Changes to a nanobody directed at a Sel1 repeat from Pasteurellaceae

Target, the Sel1 repeat: MNWGIVYPQDYKKAKYYYELSANQGDSDAQLNLGTLYYNGKGVHQDSQKAKYYYELSANQGDSNALLYLADLYIFGKGVTRNQEKAEYYLRLSANQGNTKAIELLDILNKYPNK

Starting nanobody, numbered sequentially along the chain: DVQLVESGGGLVQPGGSLRLSCAASGDTFLINPMGWYRQAPGKQRELVATITVSGSTNYADSVKGRFTISRDNAKNTVYLQMNSLRPEDTAVYYCNAEVLYARGPSENYWGQGTLVTVSS

Here is the predicted structure of the unmutated complex.
């Protein structure tokens, strides 16, 4: 079995193993741990903790972490909404070929600034 | 989430005109297509018109040349100008918006509808 398979209702066990791997610098584990906090799975929902782990993963070049950071700034989740920061992170993710980031950046650019 | 509020429906004589408006509120930063659908009594809901954030439009054949969809991205508002109205245009008109997300599939949101009655 791989770490991505979660049997029903075992998010606390997933959190435990993601924390071990994330503490060793595993960027996929950092991304997944951030997503558990974002959704409140196995932990109380906490967008600021989600941001923290997304930043650790993004600093290692993970394009999905960059995309998820942009989402926090687009909608003001755990941070003050900031379109300039969101576009910055979307451009970094899009430059790595992330197709969702490319799509969102194109749509976001069609809105008036702010 | 996104809330859609339609306005502009009413009673009008054949050959008349109405302008529908629909304003989106909430998490409105990643709405791409907006559109209008209608449902006459006893019939299925049908597409009337759609418009993208870039301004590309699509119309049902039954309304081409009579209806014009437009969009104000700054106001997150879509409009439907309905000219040369006919009794068969009588329906509840629903606003639709598709919202894109960083994670997971897009979601479609619907308004509560506004009644348009075309009758003598």
């Amino acid at each position: 079995m791989n770490w991505g398979i979660v049997y029903p209702q075992d998010y606390k066990k997933a959190k435990y193993y993601y924390e071990l791997s994330a503490n060793q610098g595993d960027s996929d584990a950092q991304l997944n741990l951030g997503t558990l906090y974002y959704n409140g799975k196995g932990v109380h929902q906490d967008s600021q903790k989600a941001k923290y782990y997304y930043e650790l993963s993004a600093n290692q070049g993970d394009s999905n972490a960059l995309l998820y950071l942009a989402d926090l700034y687009i909608f003001g989740k755990g941070v003050t909404r900031n379109q300039e920061k969101a576009e910055y992170y979307l451009r970094l993710s899009a430059n790595q070929g992330n197709t969702k980031a490319i799509e969102l950046l194109d749509i976001l650019n069609k809105y008036p600034n702010k | 989430d996104v809330q859609l509020v339609e306005s502009g429906g009413g009673l009008v004589q054949p050959g008349g005109s109405l302008r529908l408006s629909c304003a989106a509120s909430g998490d409105t930063f990643l709405i791409n297509p907006m559109g209008w659908y209608r449902q006459a009594p006893g019939k299925q809901r049908e597409l009337v018109a759609t418009i993208t954030v870039s301004g590309s439009t699509n119309y049902a054949d039954s309304v081409k040349g009579r209806f014009t969809i437009s969009r104000d991205n700054a106001k997150n508002t879509v409009y439907l100008q309905m000219n040369s109205l006919r009794p068969e245009d009588t329906a509840v008109y629903y606003c639709n918006a598709e919202v894109l997300y960083a994670r997971g599939p897009s979601e479609n949101y619907w308004g509560q509808g506004t009644l348009v009655t075309v009758s003598s």

All structures and binding effects here were computed, and none should be taken for an experimental result.

Trial 1. Taken alone, T28W was predicted to bind far less tightly than the baseline, the starting nanobody. In CDR1, T28 had hydrogen-bonded to target Y111 through its backbone. Tryptophan can offer the same backbone bond, so its bulk may have disturbed the loop, but the variant could not be placed reliably on the target. The change was dropped.

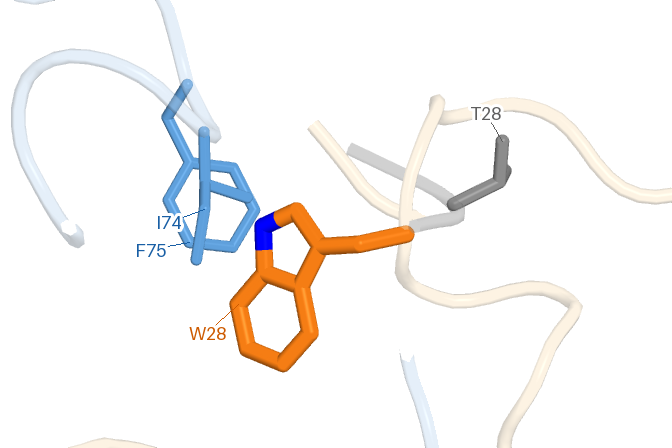
T28W laid onto the earlier design's pose near target I74 and F75, with the old side chain gray, the new one orange and target residues blue. Here and below, any dashes link polar atoms that lie close in one sampled model; the text goes by what most predictions agree on, which may be fewer bonds.

Trial 2. With S54K, predicted binding went down. S54 in CDR2 had only grazed target K110, and a lysine there may have brought two positive charges together. Without a dependable model of the complex, that remained an inference. S54 was kept.

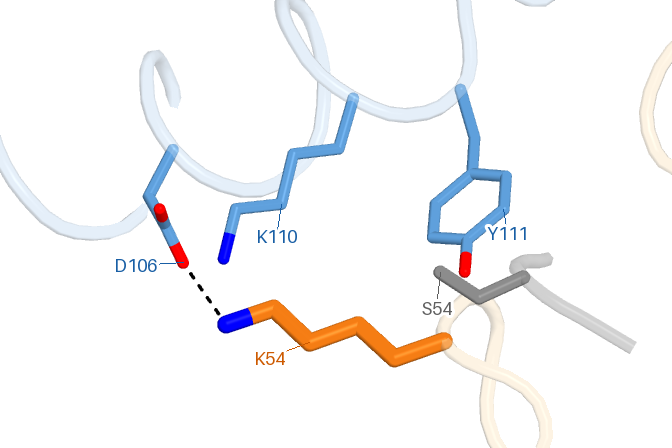
S54K with target D106, K110 and Y111.

Trial 3. D27G+T28L yielded a binder expected to grip much less firmly than the baseline. In CDR1, D27 had rested against target F75, and T28 had bonded to target Y111. Glycine removed a side chain and leucine enlarged its neighbor, but no trustworthy pose emerged and their effects could not be separated. Neither was kept.

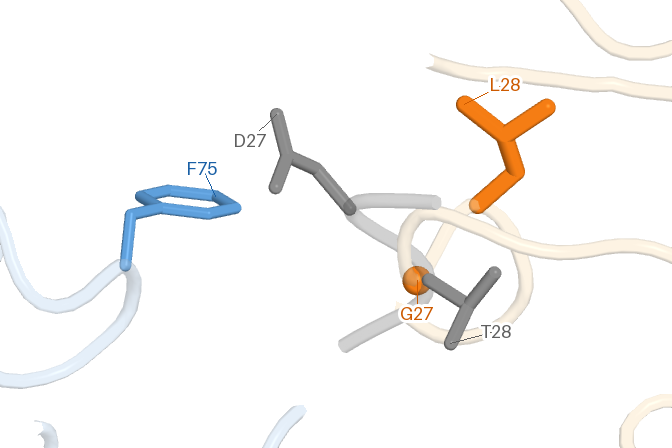
D27G+T28L laid onto the earlier design's pose beside target F75.

Trial 4. V53F+L100P was predicted to lower affinity sharply. V53 in CDR2 had touched target K110 and Y111, while L100 in CDR3 had lain against target E103, L104 and I107. A ring might have crowded the first site, or proline might have bent CDR3 unfavorably. The binding mode was too uncertain to tell, and both changes were discarded.

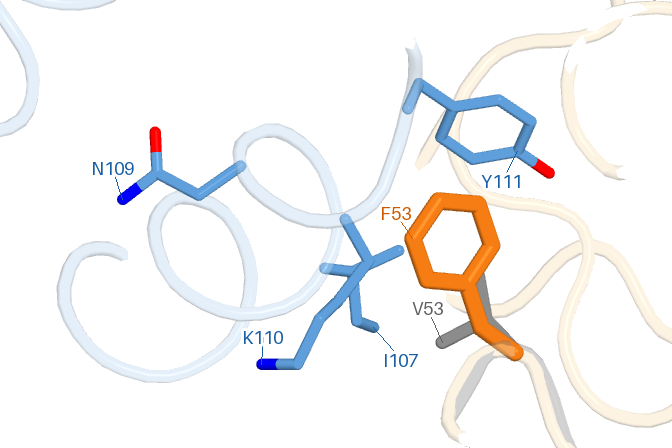
V53F from V53F+L100P, laid onto the earlier design's pose, with target I107, N109, K110 and Y111.

Trial 5. F29R improved the predicted affinity. F29 in CDR1 had leaned on target I74 and R81. The arginine instead hydrogen-bonded to target Q83 and the backbone of P112, and lay against Y111. These gains apparently outweighed its closeness to the like charge of target R81. The variant became the baseline.

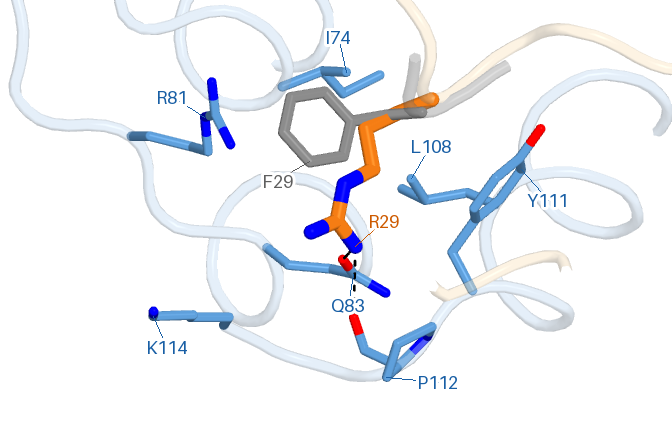
F29R with target I74, R81, Q83, Y111 and P112.

Trial 6. On its own, R103I was expected to bind about as tightly as the baseline. R103 in CDR3 had nestled among target Y38, Y54 and Y68, with a hydrogen bond to Y54 and a salt bridge to D71. Isoleucine still touched these residues but could form neither bond, which suggested that filling the space mattered more than charge. Elsewhere, binder L30 gained target L108 and binder L100 lost target L104. R103 stayed.

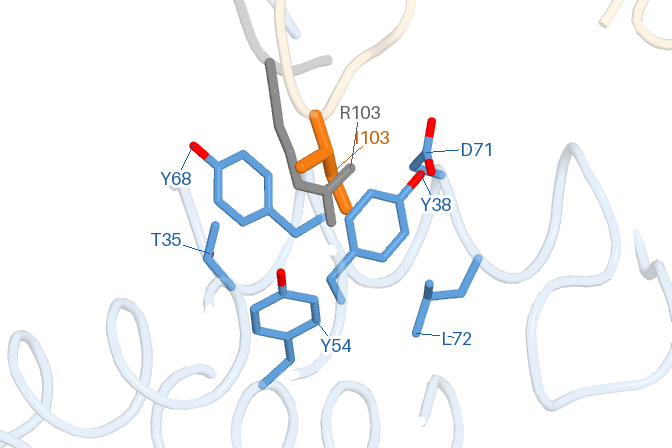
R103I with target Y38, Y54, Y68 and D71.

Trial 7. For R29Y+P33K, both in CDR1, computed binding went up. The tyrosine gave up arginine's contacts with target Q83, Y111 and P112 and settled against I74, F75 and R81. A neutral ring plausibly suited these hydrophobic neighbors while removing the repulsion from R81. Binder position 33 had no lasting target contact before or after, though losing proline could have altered the loop, so neither change could claim the gain alone. Both entered the baseline.

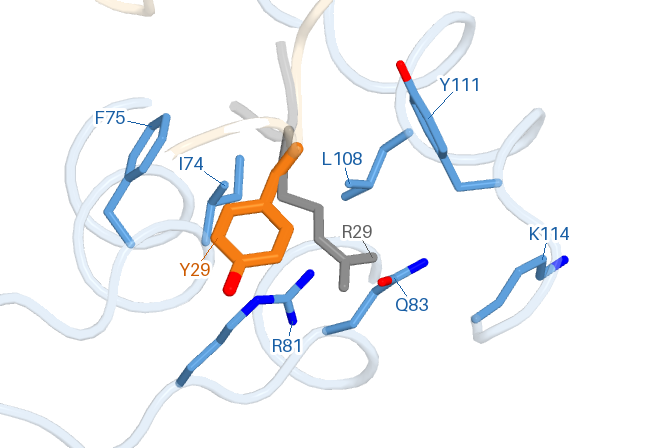
R29Y from R29Y+P33K, with target I74, F75, R81, Q83 and Y111.

Trial 8. A102F+R103V, both in CDR3, gave a binder with a far weaker modelled grip. A102 had sat against target L67 and D71, and phenylalanine extended this to A70, I74, F75, L90 and L104. Valine stayed near target Y38 and Y68 and touched D71, but lost the bond to Y54. Binder Y101 and G104 gained backbone bonds to target K100, yet binder D27 left target F75 and binder Y29 left target I74 and R81. The extra bulk may have won contacts for CDR3 by displacing CDR1. The pair was dropped.

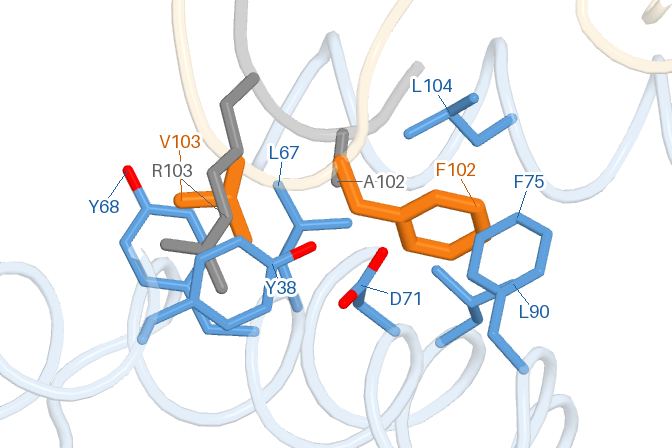
A102F+R103V with target Y38, L67, Y68, D71, F75, L90 and L104.

Trial 9. R103G was classed as strongly affinity-lowering in the predictions. Arginine's contacts with target Y38, Y54 and Y68 vanished, and binder A102 lost target L67. New backbone bonds ran from binder G103 and A102 to target D71, and from binder Y101 to target K100. They apparently could not make up for the vacated space among the tyrosines, and glycine may also have loosened the loop. R103 was retained.

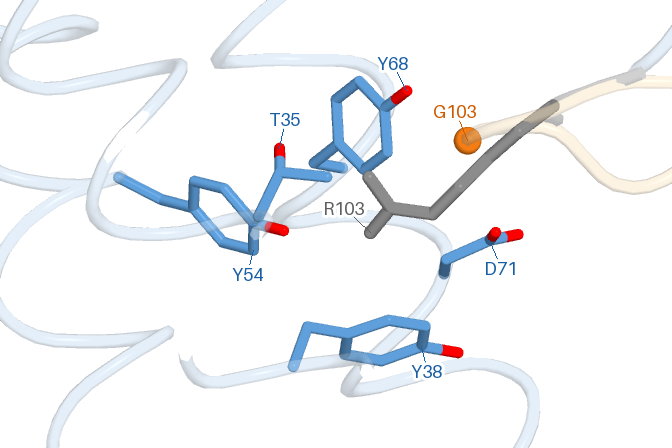
R103G with target Y38, Y54, Y68 and D71.

Trial 10. Y29I+R103L greatly weakened the predicted affinity. In CDR1, isoleucine abandoned target I74, F75 and R81 for Q83 and L108. In CDR3, leucine touched target Y38, Y68 and D71 without bonding to Y54. Since another aliphatic residue had been tolerated at 103, losing the ring at 29 was a plausible cause, but neither change was tested separately. The baseline stood.

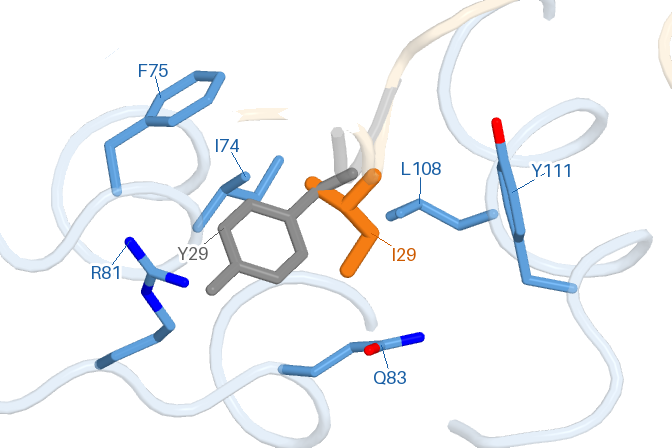
Y29I from Y29I+R103L, with target I74, F75, R81, Q83 and L108.

Trial 11. By itself, R103V was predicted to bind roughly as well as the baseline. Valine lost the bond to target Y54 but kept Y38 and Y68 and touched D71. Binder L30 gained target L108, and binder Y101 gained a backbone bond to target K100. A compact branched side chain thus seemed sufficient, which pointed to A102F as the damaging change in trial 8, at least alongside valine. R103V was not adopted.

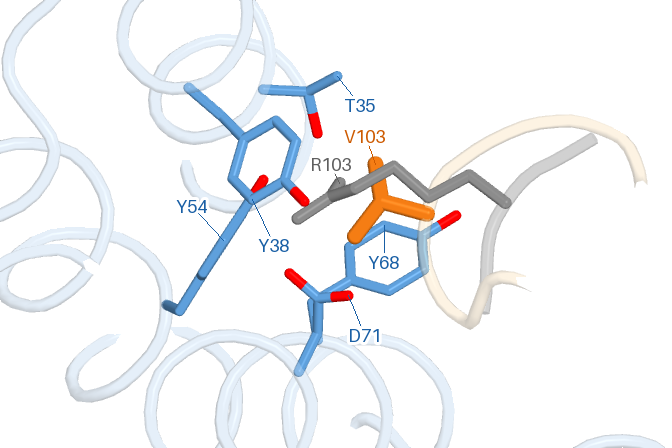
R103V with target Y38, Y54, Y68 and D71.

Trial 12. With I31Q, modelled binding fell. This CDR1 position kept its backbone hydrogen bond to target Y111, and binder Y29 even gained a bond to target R81. The contacts did not explain the loss, though isoleucine may have supported the loop's shape better than polar glutamine. I31 remained.

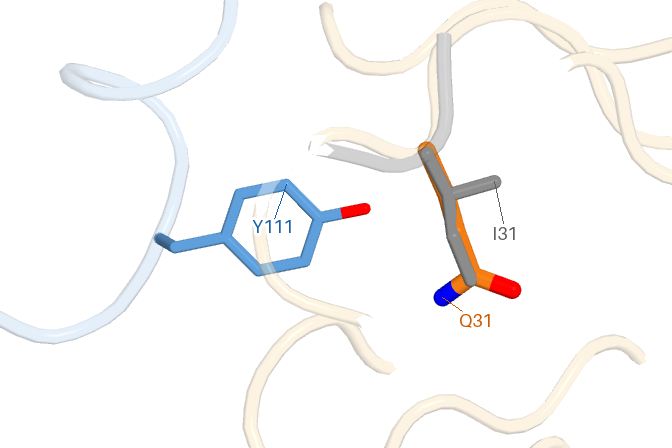
I31Q beside target Y111.

Trial 13. S54G produced a binder expected to hold the target about as firmly as the baseline. Like serine, glycine only brushed target K110 from CDR2. The hydroxyl therefore seemed to contribute little, and the trouble in trial 2 more likely came from lysine's charge or length. The baseline kept S54.

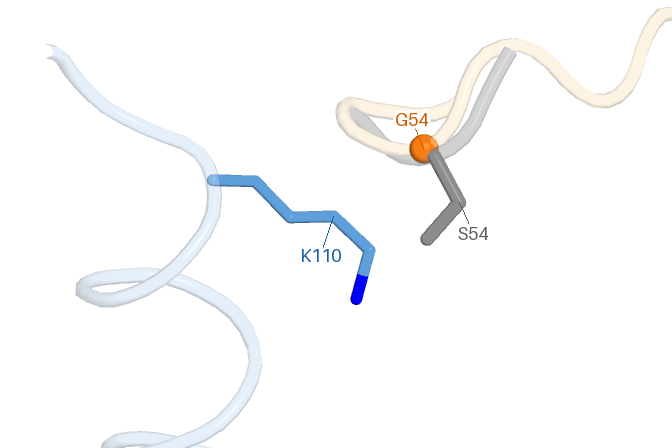
S54G beside target K110.

Trial 14. L100V was predicted to enhance affinity. In the baseline, this CDR3 leucine had touched only target I107, whereas valine reached both E103 and I107. The shorter side chain may have let the loop sit more snugly against that helix. V100 was carried into the new baseline.

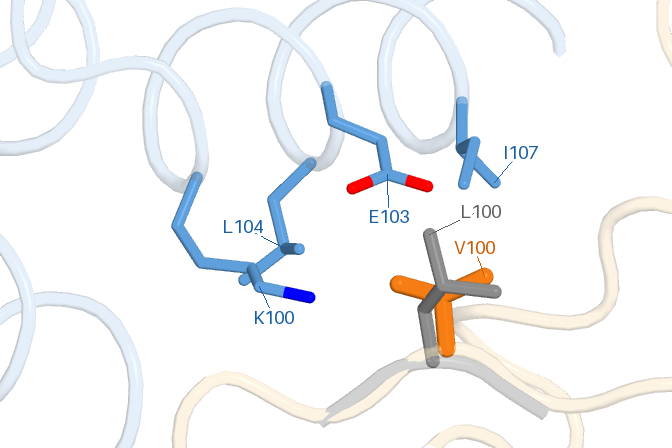
L100V with target K100, E103, L104 and I107.

Trial 15. D27T reduced the computed affinity. The CDR1 aspartate had rested against target F75, but threonine found no stable partner, and binder Y29 lost target I74, F75 and R81. Binder L30 and framework N76 gained contacts with target Y111, suggesting that the loop had shifted. D27 may have helped hold Y29 in place, and it was kept.

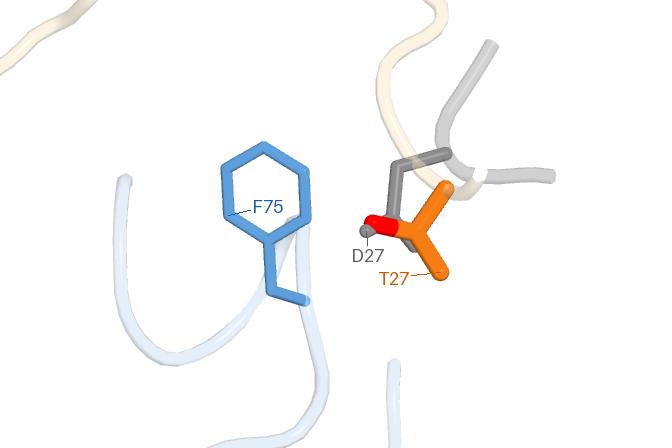
D27T beside target F75.

Trial 16. Taken together, V100I+R103S was expected to bind far less tightly than the baseline. In CDR3, isoleucine kept target I107 and traded E103 for L104. Serine touched only target Y68, losing Y38 and the bond to Y54. This echoed the thin coverage left by glycine, although a contribution from V100I could not be excluded. Neither change was kept.

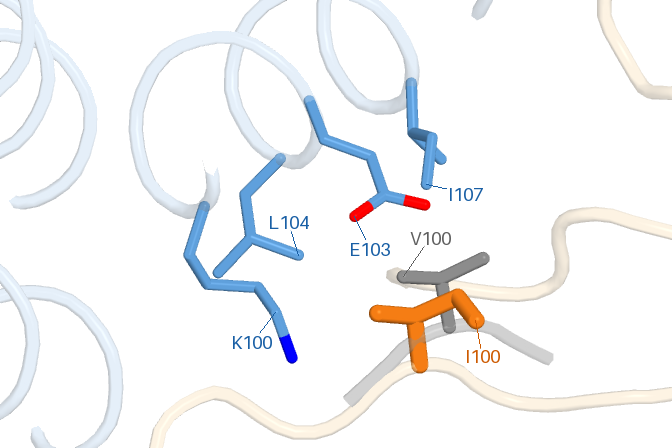
V100I from V100I+R103S, with target K100, E103, L104 and I107.

Trial 17. With R103Y, predicted binding declined. The CDR3 tyrosine kept target Y68 but met T35 and N39 in place of Y38 and Y54, while binder A102 gained target Y68. The rigid ring apparently could not fit where flexible arginine or the branched side chains had, so size alone was not enough. R103 was retained.

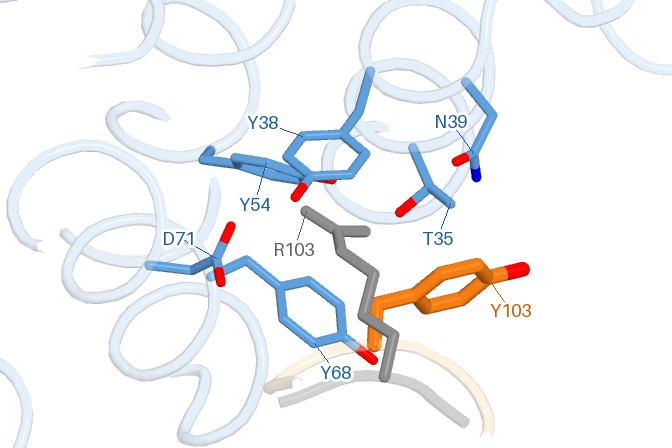
R103Y with target T35, Y38, N39, Y54 and Y68.

The best design overall came from trial 14. It differed from the start by F29Y+P33K+L100V and was predicted to bind far better, with a confidently modelled interface.

Final nanobody: DVQLVESGGGLVQPGGSLRLSCAASGDTYLINKMGWYRQAPGKQRELVATITVSGSTNYADSVKGRFTISRDNAKNTVYLQMNSLRPEDTAVYYCNAEVVYARGPSENYWGQGTLVTVSS

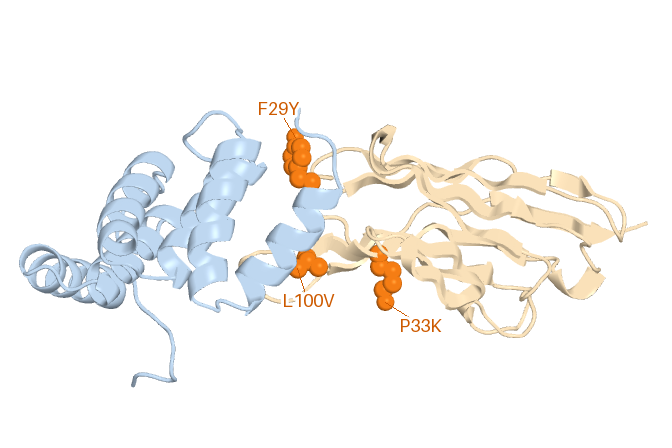
The whole final complex, with the target pale blue, the binder pale orange and the side chains that differ from the start as orange spheres.

In CDR1, the predictions favored Y29 against target I74, F75 and R81, a gain seen only together with K33. Beside it, hydrophobic L30 covered target I74, F75, L104 and L108, and D27 rested on F75. Target Y111 took hydrogen bonds from the backbone of binder I31 and from framework R71, while binder V53, N73 and A74 lined the target stretch from K110 to P112. Of these supporting residues, L30, R71, N73 and A74 were never varied.

In CDR3, the predictions favored compact valine at 100 against target E103 and I107, and small alanine at 102 against target L67 and D71. Position 103 needed a side chain that reached both target Y38 and Y68. Arginine, isoleucine and valine served about equally, so a positive charge appeared optional.

The predictions argued against tryptophan at binder position 28, threonine at 27, glutamine at 31, lysine at 54, glycine or tyrosine at 103, and probably phenylalanine at 102. Added contacts did not help in the variants where Y29 left its patch on the target.